# Substitutions in a nanobody designed against UPF0125 protein AUT07_00485

The starting design was a 119-residue nanobody (VHH), modelled against a strand and a helical patch of the UPF0125 protein AUT07_00485 from Enterobacterales. Binding was never measured; all structures and outcomes here are computed predictions.

Target sequence: MNIQIVYALPNKQILLNIVIKQKTTVKEAILQSGILSIRNDIDLNKNKVGIFSKITKLSKVLSNGDRIEIYRPLLADPKEIRRKREKKYNLNFQQNYY

Starting nanobody: QWQLVESGGGLVQAGGSLRLSCTASGFTVSSHYMGWYRQTAGNEREWVAFINSGGKTYYADSVKGRFTISRDNAKNTVYLQMNSLKPEDTAVYYCATLRDRGNIINLYWGQGTPVTVSS

Computed backbone of the complex, before any changes:
């Protein structure tokens, strides 16, 4: 089963393609990808995750072709925090400032 | 153009050792994240080890204490020393690096070297 893992940086993203077993969860796929060793600023207790711009749980079982997105925590920007609370959240890497 | 060439794979008995080599061309290993992945018979490709540009090393739990990643900057080569090998280490081993393509950073792979550990 082929899946993608994406982590957004300022003005670019890290994209990993991995091959996993059937019935693999979001958490298991992230661990198998090696991305936590590439980026020590990712903490699965703090970073939200999603599939195709929809926030999901680490326990969600993946489907073939899924794209896991690891969102950066919001930095101290009150306008960005308020905007997220008031609107349906769309994945836009430019809104997750570093 | 970038090229990664793996070597050193083969057949070994359980408890034995192998050293894999990955020679890079088109870039310098000392300035890049370099790593090893392995693909098992079930078509799973899993991360094994990384070495970053500062020389810090990282290992998957399944290989900690048995495998060592290192590099030789003069030869532009990365090594995976595999000790205390087990049948479950049987896989094709791929060298990989992170390639910055402007707005995307992704993995760039070698062709792989097969390792078979017999019981």
């Amino acid at each position: 089963m082929n899946i993608q893992i994406v982590y957004a940086l300022p003005n670019k993203q890290i994209l990993l393609n991995i091959v996993i077993k059937q019935k693999t969860t979001v958490k298991e796929a992230i661990l198998q990808s090696g991305i936590l060793s590439i980026r020590n600023d990712i903490d699965l207790n703090k970073n939200k995750v999603g599939i195709f711009s929809k926030i999901t749980k680490l326990s969600k079982v993946l489907s073939n072709g899924d794209r896991i997105e690891i969102y950066r925590p919001l930095l101290a920007d009150p306008k960005e925090i308020r905007r997220k609370r008031e609107k349906k959240y769309n994945l836009n890497f430019q809104q997750n400032y570093y | 153009q970038w090229q990664l060439v793996e070597s050193g794979g083969g057949l070994v008995q359980a408890g034995g050792s192998l050293r894999l080599s990955c020679t890079a061309s088109g870039f310098t290993v000392s300035s890049h994240y370099m790593g090893w992945y392995r693909q098992t018979a079930g078509n799973e490709r899993e991360w094994v080890a990384f070495i970053n540009s500062g020389g810090k090393t990282y290992y998957a739990d399944s290989v900690k204490g048995r495998f060592t990643i290192s590099r030789d900057n003069a030869k532009n080569t990365v090594y995976l020393q595999m000790n205390s090998l087990k049948p479950e280490d049987t896989a094709v081993y791929y060298c990989a690096t992170l390639r910055d393509r402007g707005n995307i950073i992704n993995l760039y792979w070698g062709q792989g070297t097969p390792v078979t550990v017999s019981s």

Numbering is sequential along each chain. In the nanobody's CDR3 loop, Asn103 and Ile105 formed backbone hydrogen bonds with the target strand at Gln13 and Leu15. Binder Asp100 made a salt bridge with target Lys12, and binder Leu107 rested on target Leu16.

On the helical patch, binder Tyr33, Phe50 and Leu98 gathered around target Ile38, while binder Tyr58 lay against target Ser37. The nanobody framework also took part, with Tyr37, Arg45 and Trp47 hydrogen-bonding to the target backbone. Each design below was compared with its parent sequence, the best one up to that point.

## F50H and Y58T

The CDR2 pair F50H and Y58T was predicted to be deleterious. Phe50 had covered target Gly34 and Ile38, and Tyr58 had met target Ser37. Smaller, more polar side chains may have covered this patch less well, but the design had no reliable pose to inspect.

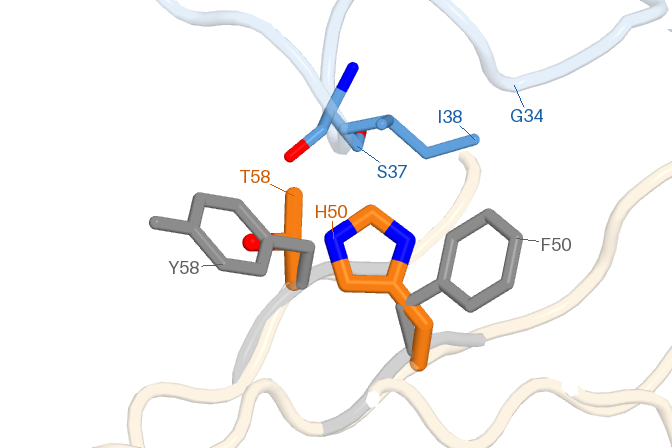
F50H and Y58T laid onto the parent pose, with old side chains gray, new ones orange, and target Gly34, Ser37 and Ile38 blue. Throughout, dashed lines are the polar contacts of just the one model drawn; the text goes by what most predictions agree on, which may be fewer bonds.

## F50I and L98I

Combining F50I with L98I was also predicted to be deleterious. Both original residues had touched target Ile38. Isoleucine is still hydrophobic but branches next to the backbone, so shape may have mattered. The new pose was too uncertain to tell.

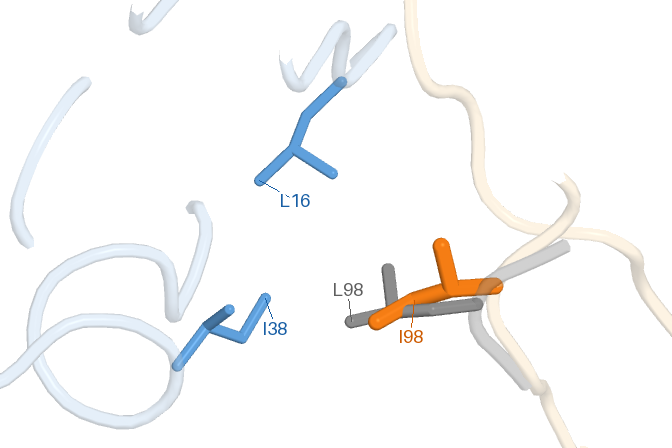
L98I laid onto the parent pose near target Leu16 and Ile38.

## N106T

The single substitution N106T was predicted to be beneficial. Asn106 had only grazed target Leu15, whereas threonine packed against it, plausibly because its methyl group suits a nonpolar neighbour. Binder Ile104 also reached that leucine, and binder Arg45 gained a backbone hydrogen bond to target Gln32. N106T entered the parent sequence.

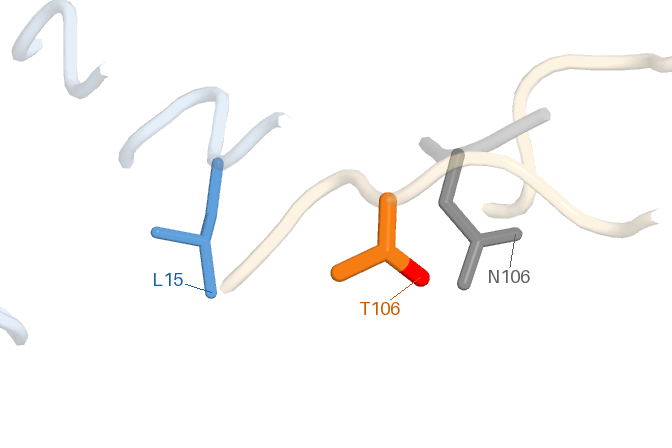
N106T beside target Leu15.

## D100F

The prediction for D100F was strongly deleterious. Phenylalanine cannot form the salt bridge that Asp100 had made with target Lys12, a likely reason for the drop. No dependable pose emerged.

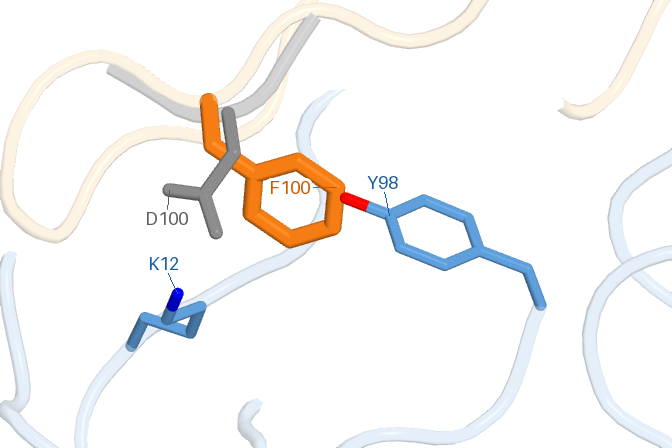
D100F laid onto the parent pose near target Lys12 and Tyr98.

## L98I and N103S

Together, L98I and N103S were predicted to be strongly deleterious, and the binder's placement became uncertain. Leu98 had contacted target Ile38, while Asn103 had bonded to target Gln13 through backbone atoms that serine also has. This made L98I the likelier cause, although neither substitution was tested alone.

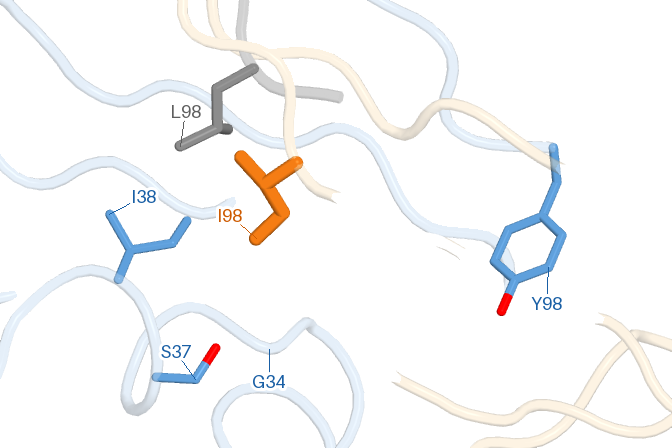
L98I with target Gly34, Ser37, Ile38 and Tyr98.

## Y33I and Y58K

A design carrying Y33I and Y58K was predicted to be beneficial. Ile33 gave up tyrosine's hydrogen bond to the backbone of target Ile38, but kept the packing there and also touched target Tyr98. Lys58 lay against target Ser37 as tyrosine had. Nonpolar contact may have offset the lost bond, though the two effects could not be separated. Both substitutions were carried forward.

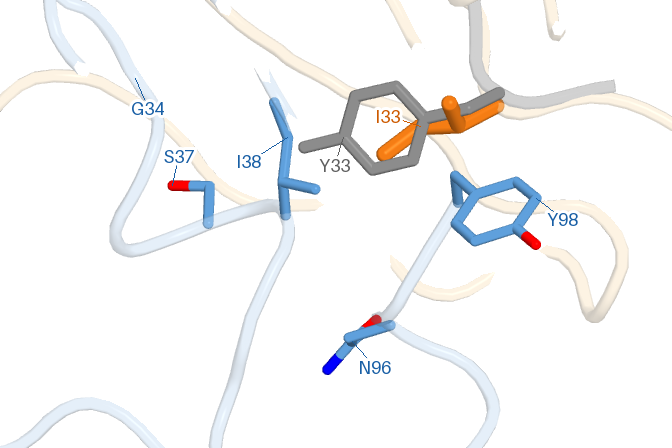
Y33I near target Ser37, Ile38 and Tyr98.

## V29I

In CDR1, V29I was predicted to be neutral. Neither side chain made lasting contact with the target, so the extra carbon presumably had little to act on. The parent sequence kept valine.

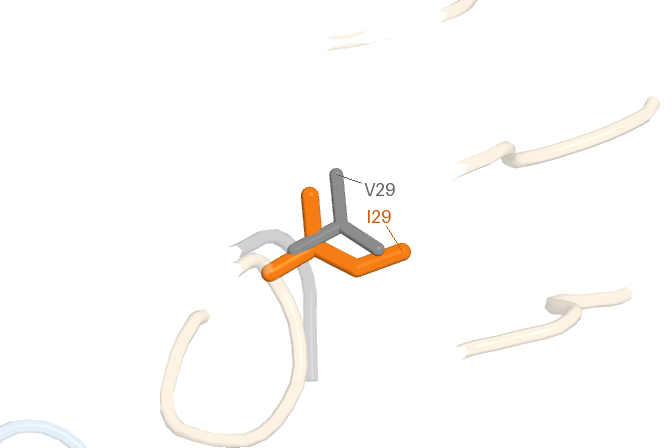
V29I, with no target residue close enough to draw.

## N103D and I104V

N103D with I104V gave a neutral prediction and was not retained. Asp103 preserved the backbone bond to target Gln13. The shorter Val104 still touched target Gln13 but no longer reached target Leu15, suggesting that this contact was dispensable.

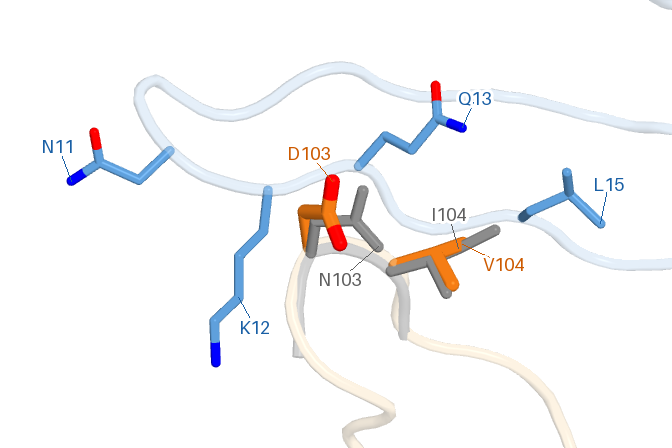
N103D and I104V along target Asn11, Lys12, Gln13 and Leu15.

## L98D

L98D was predicted to be strongly deleterious. Leucine had nestled against target Ile38 and Tyr98, where a carboxylate would probably shed water without finding a compensating charge. The design produced no trustworthy pose.

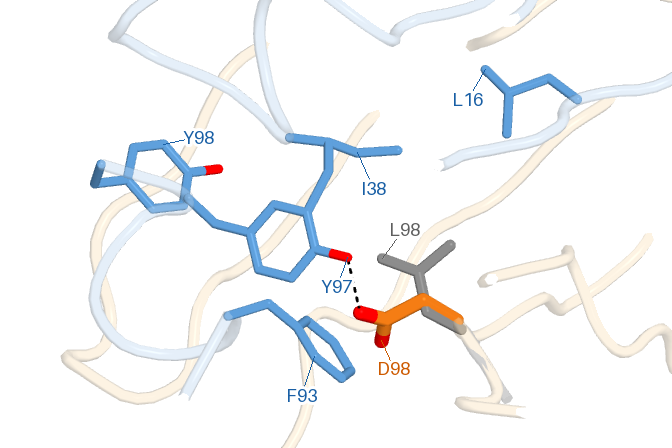
L98D near target Leu16, Ile38 and Tyr98.

## K58G and L107K

Pairing K58G with L107K was predicted to be highly deleterious and left the pose unresolved. Glycine removed the side chain that had met target Ser37, while lysine introduced a charge where leucine had met target Leu16. Either change could have been responsible.

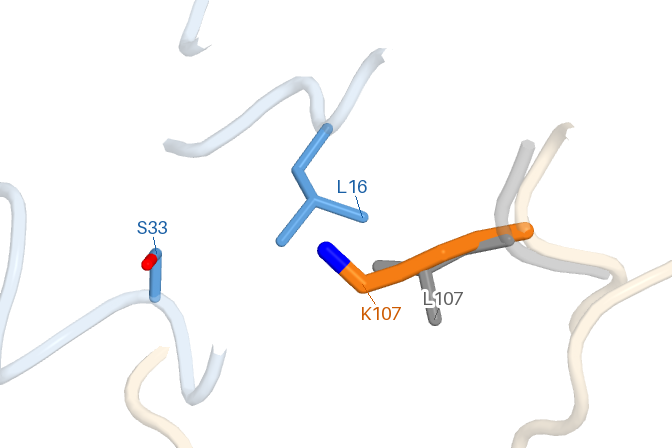
L107K laid onto the parent pose near target Leu16 and Ser33.

## D100T and N103D

The combination of D100T and N103D was predicted to be neutral. Thr100 lost the salt bridge but stayed against target Lys12, and Asp103 kept the backbone bond to target Gln13. Binder Ile104 slipped off target Leu15. The salt bridge therefore seemed replaceable, at least with a new negative charge nearby. The parent sequence was unchanged.

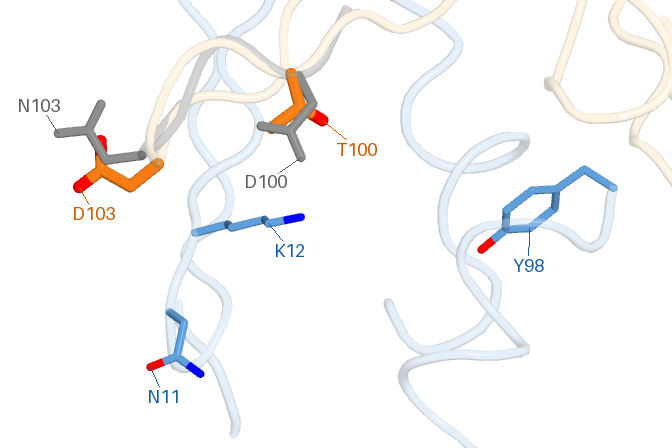
D100T and N103D with target Asn11, Lys12 and Tyr98.

## K58Y and N103D

K58Y alongside N103D was predicted to be deleterious. The contacts did not explain this, since packing on target Ser37 and the bond to target Gln13 both survived. N103D had appeared in neutral designs, which hinted at a preference for lysine at binder position 58.

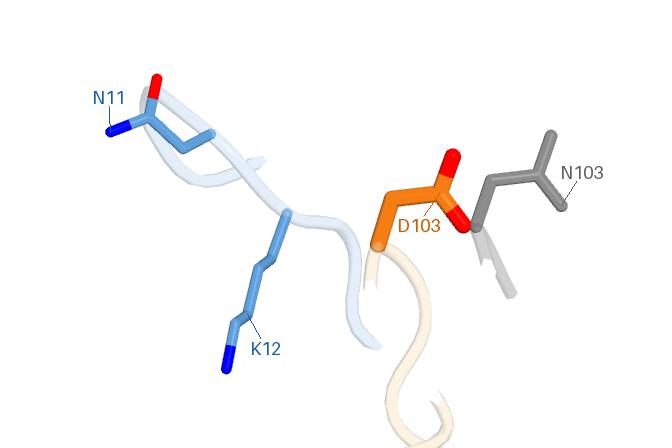
N103D beside target Asn11 and Lys12.

## L98D and D100R

For L98D with D100R, the predicted effect was strongly deleterious, and no pose could be assigned with confidence. L98D alone had already been damaging, probably by removing nonpolar contact with target Ile38 and Tyr98. Arg100 might also have repelled target Lys12, but its share was unknown.

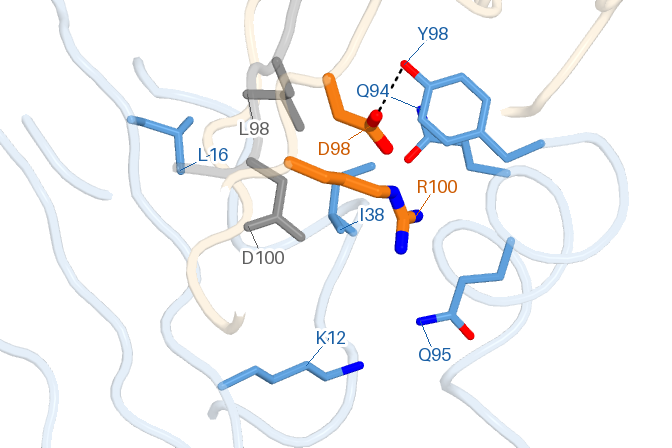
L98D and D100R near target Lys12, Leu16, Ile38 and Tyr98.

## F50T and G102Y

F50T and G102Y were jointly predicted to be beneficial. Phe50 had spread across target Gly34, Ser37 and Ile38, whereas Thr50 packed against the serine and hydrogen-bonded to it. Gly102 had brushed target Lys12, and Tyr102 found no steady partner.

Elsewhere, binder Trp47 gained a hydrogen bond to target Ser37, binder Lys58 gained one to the backbone of target Leu36, and binder Asn103 settled against target Lys12. Binder Leu98 and Ile105 lost contact with target Tyr98. The added polar bonds may explain the gain, although an indirect effect of Tyr102 on CDR3 remained possible. Both substitutions joined the parent sequence.

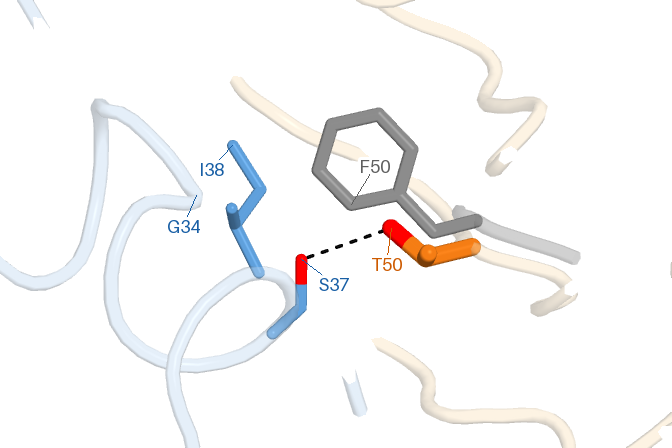
F50T facing target Gly34, Ser37 and Ile38.

## D100F revisited

In this parent sequence, D100F was predicted to be deleterious, though less severely than before. The ring found target Tyr97, which apparently did not repay the lost packing and salt bridge with target Lys12.

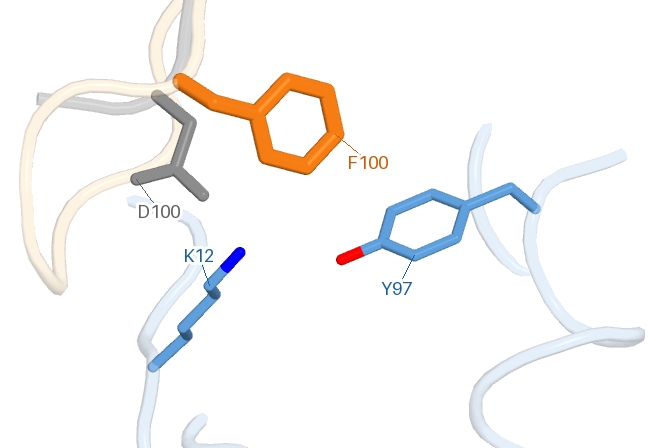
D100F with target Lys12 and Tyr97.

## D100E and L107K

A strongly deleterious effect was predicted for D100E with L107K, and the pose was unreliable. Glutamate kept the charge that had paired with target Lys12, though on a longer side chain. Both designs containing L107K fared badly, suggesting without proof that target Leu16 needed a nonpolar partner.

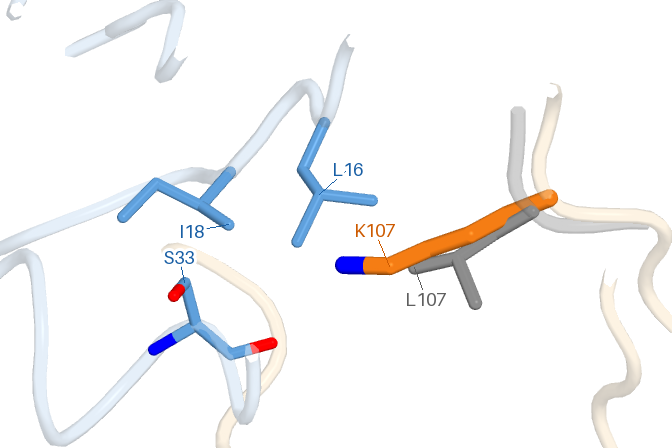
L107K laid onto the parent pose near target Leu16, Ile18 and Ser33.

## I105W and T106M

The adjacent substitutions I105W and T106M were predicted to be strongly deleterious. Ile105 had packed against target Lys12 and Ile14 while bonding to the strand's backbone, and Thr106 had lightly touched target Leu15. The pose shifted, leaving Trp105 on target Tyr97 and Met106 grazing target Asn17. Binder Trp47 lost its bond to target Ser37, binder Asp100 its salt bridge, and binder Ile104 its contact with target Gln13. The larger side chains probably did not fit along the strand.

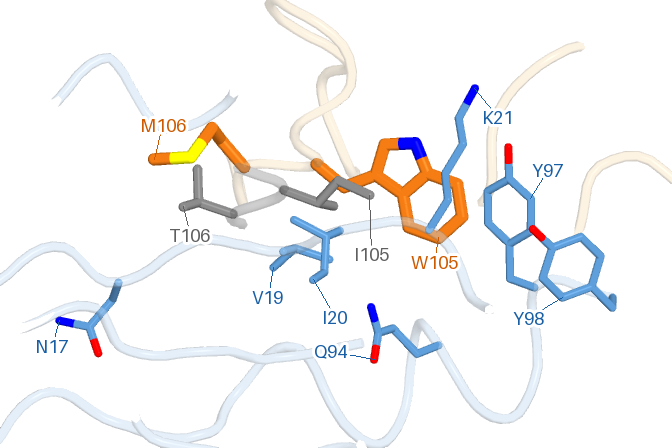
I105W and T106M near target Asn17 and Tyr97, with the parent binder laid onto the new pose.

## Y33I, F50T, Y58K, G102Y and N106T together

The best design carried these five substitutions and was predicted to be far better than the start, with a confidently modelled interface.

Final nanobody: QWQLVESGGGLVQAGGSLRLSCTASGFTVSSHIMGWYRQTAGNEREWVATINSGGKTKYADSVKGRFTISRDNAKNTVYLQMNSLKPEDTAVYYCATLRDRYNIITLYWGQGTPVTVSS

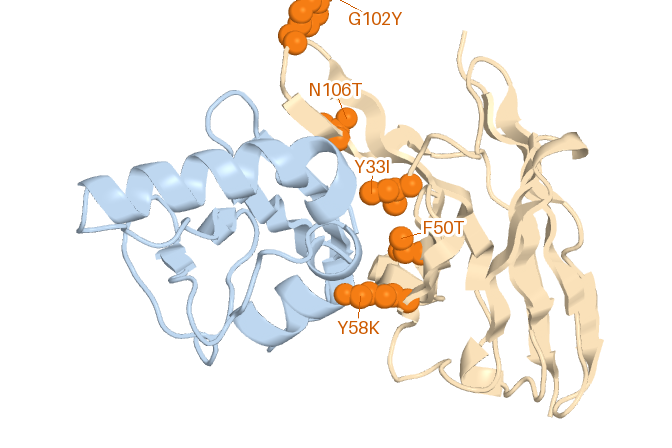
The final complex, with the target pale blue, the binder pale orange and side chains that differ from the start as orange spheres.

## What this target wants from a binder

Along the target strand, the predictions favored backbone pairing through binder positions 103 and 105, with isoleucine at 105, threonine at 106 and a nonpolar leucine at 107 facing target Leu16. Aspartate at binder position 100 suited target Lys12, although threonine was tolerated alongside N103D.

On the helical patch, they favored binder Leu98 against target Ile38, and hydrogen bonds from binder Trp47, Thr50 and Lys58 to target Leu36 and Ser37. Framework Tyr37 and Arg45 continued to hold the target backbone. Binder Ile33, Thr50, Lys58 and Tyr102 were favored only as members of pairs, while positions 29, 103 and 104 tolerated some conservative changes.

The predictions argued against aspartate at binder position 98 and phenylalanine at 100. On the weaker evidence of paired substitutions, they also disfavored isoleucine at 98, lysine at 107 and added bulk at 105 and 106.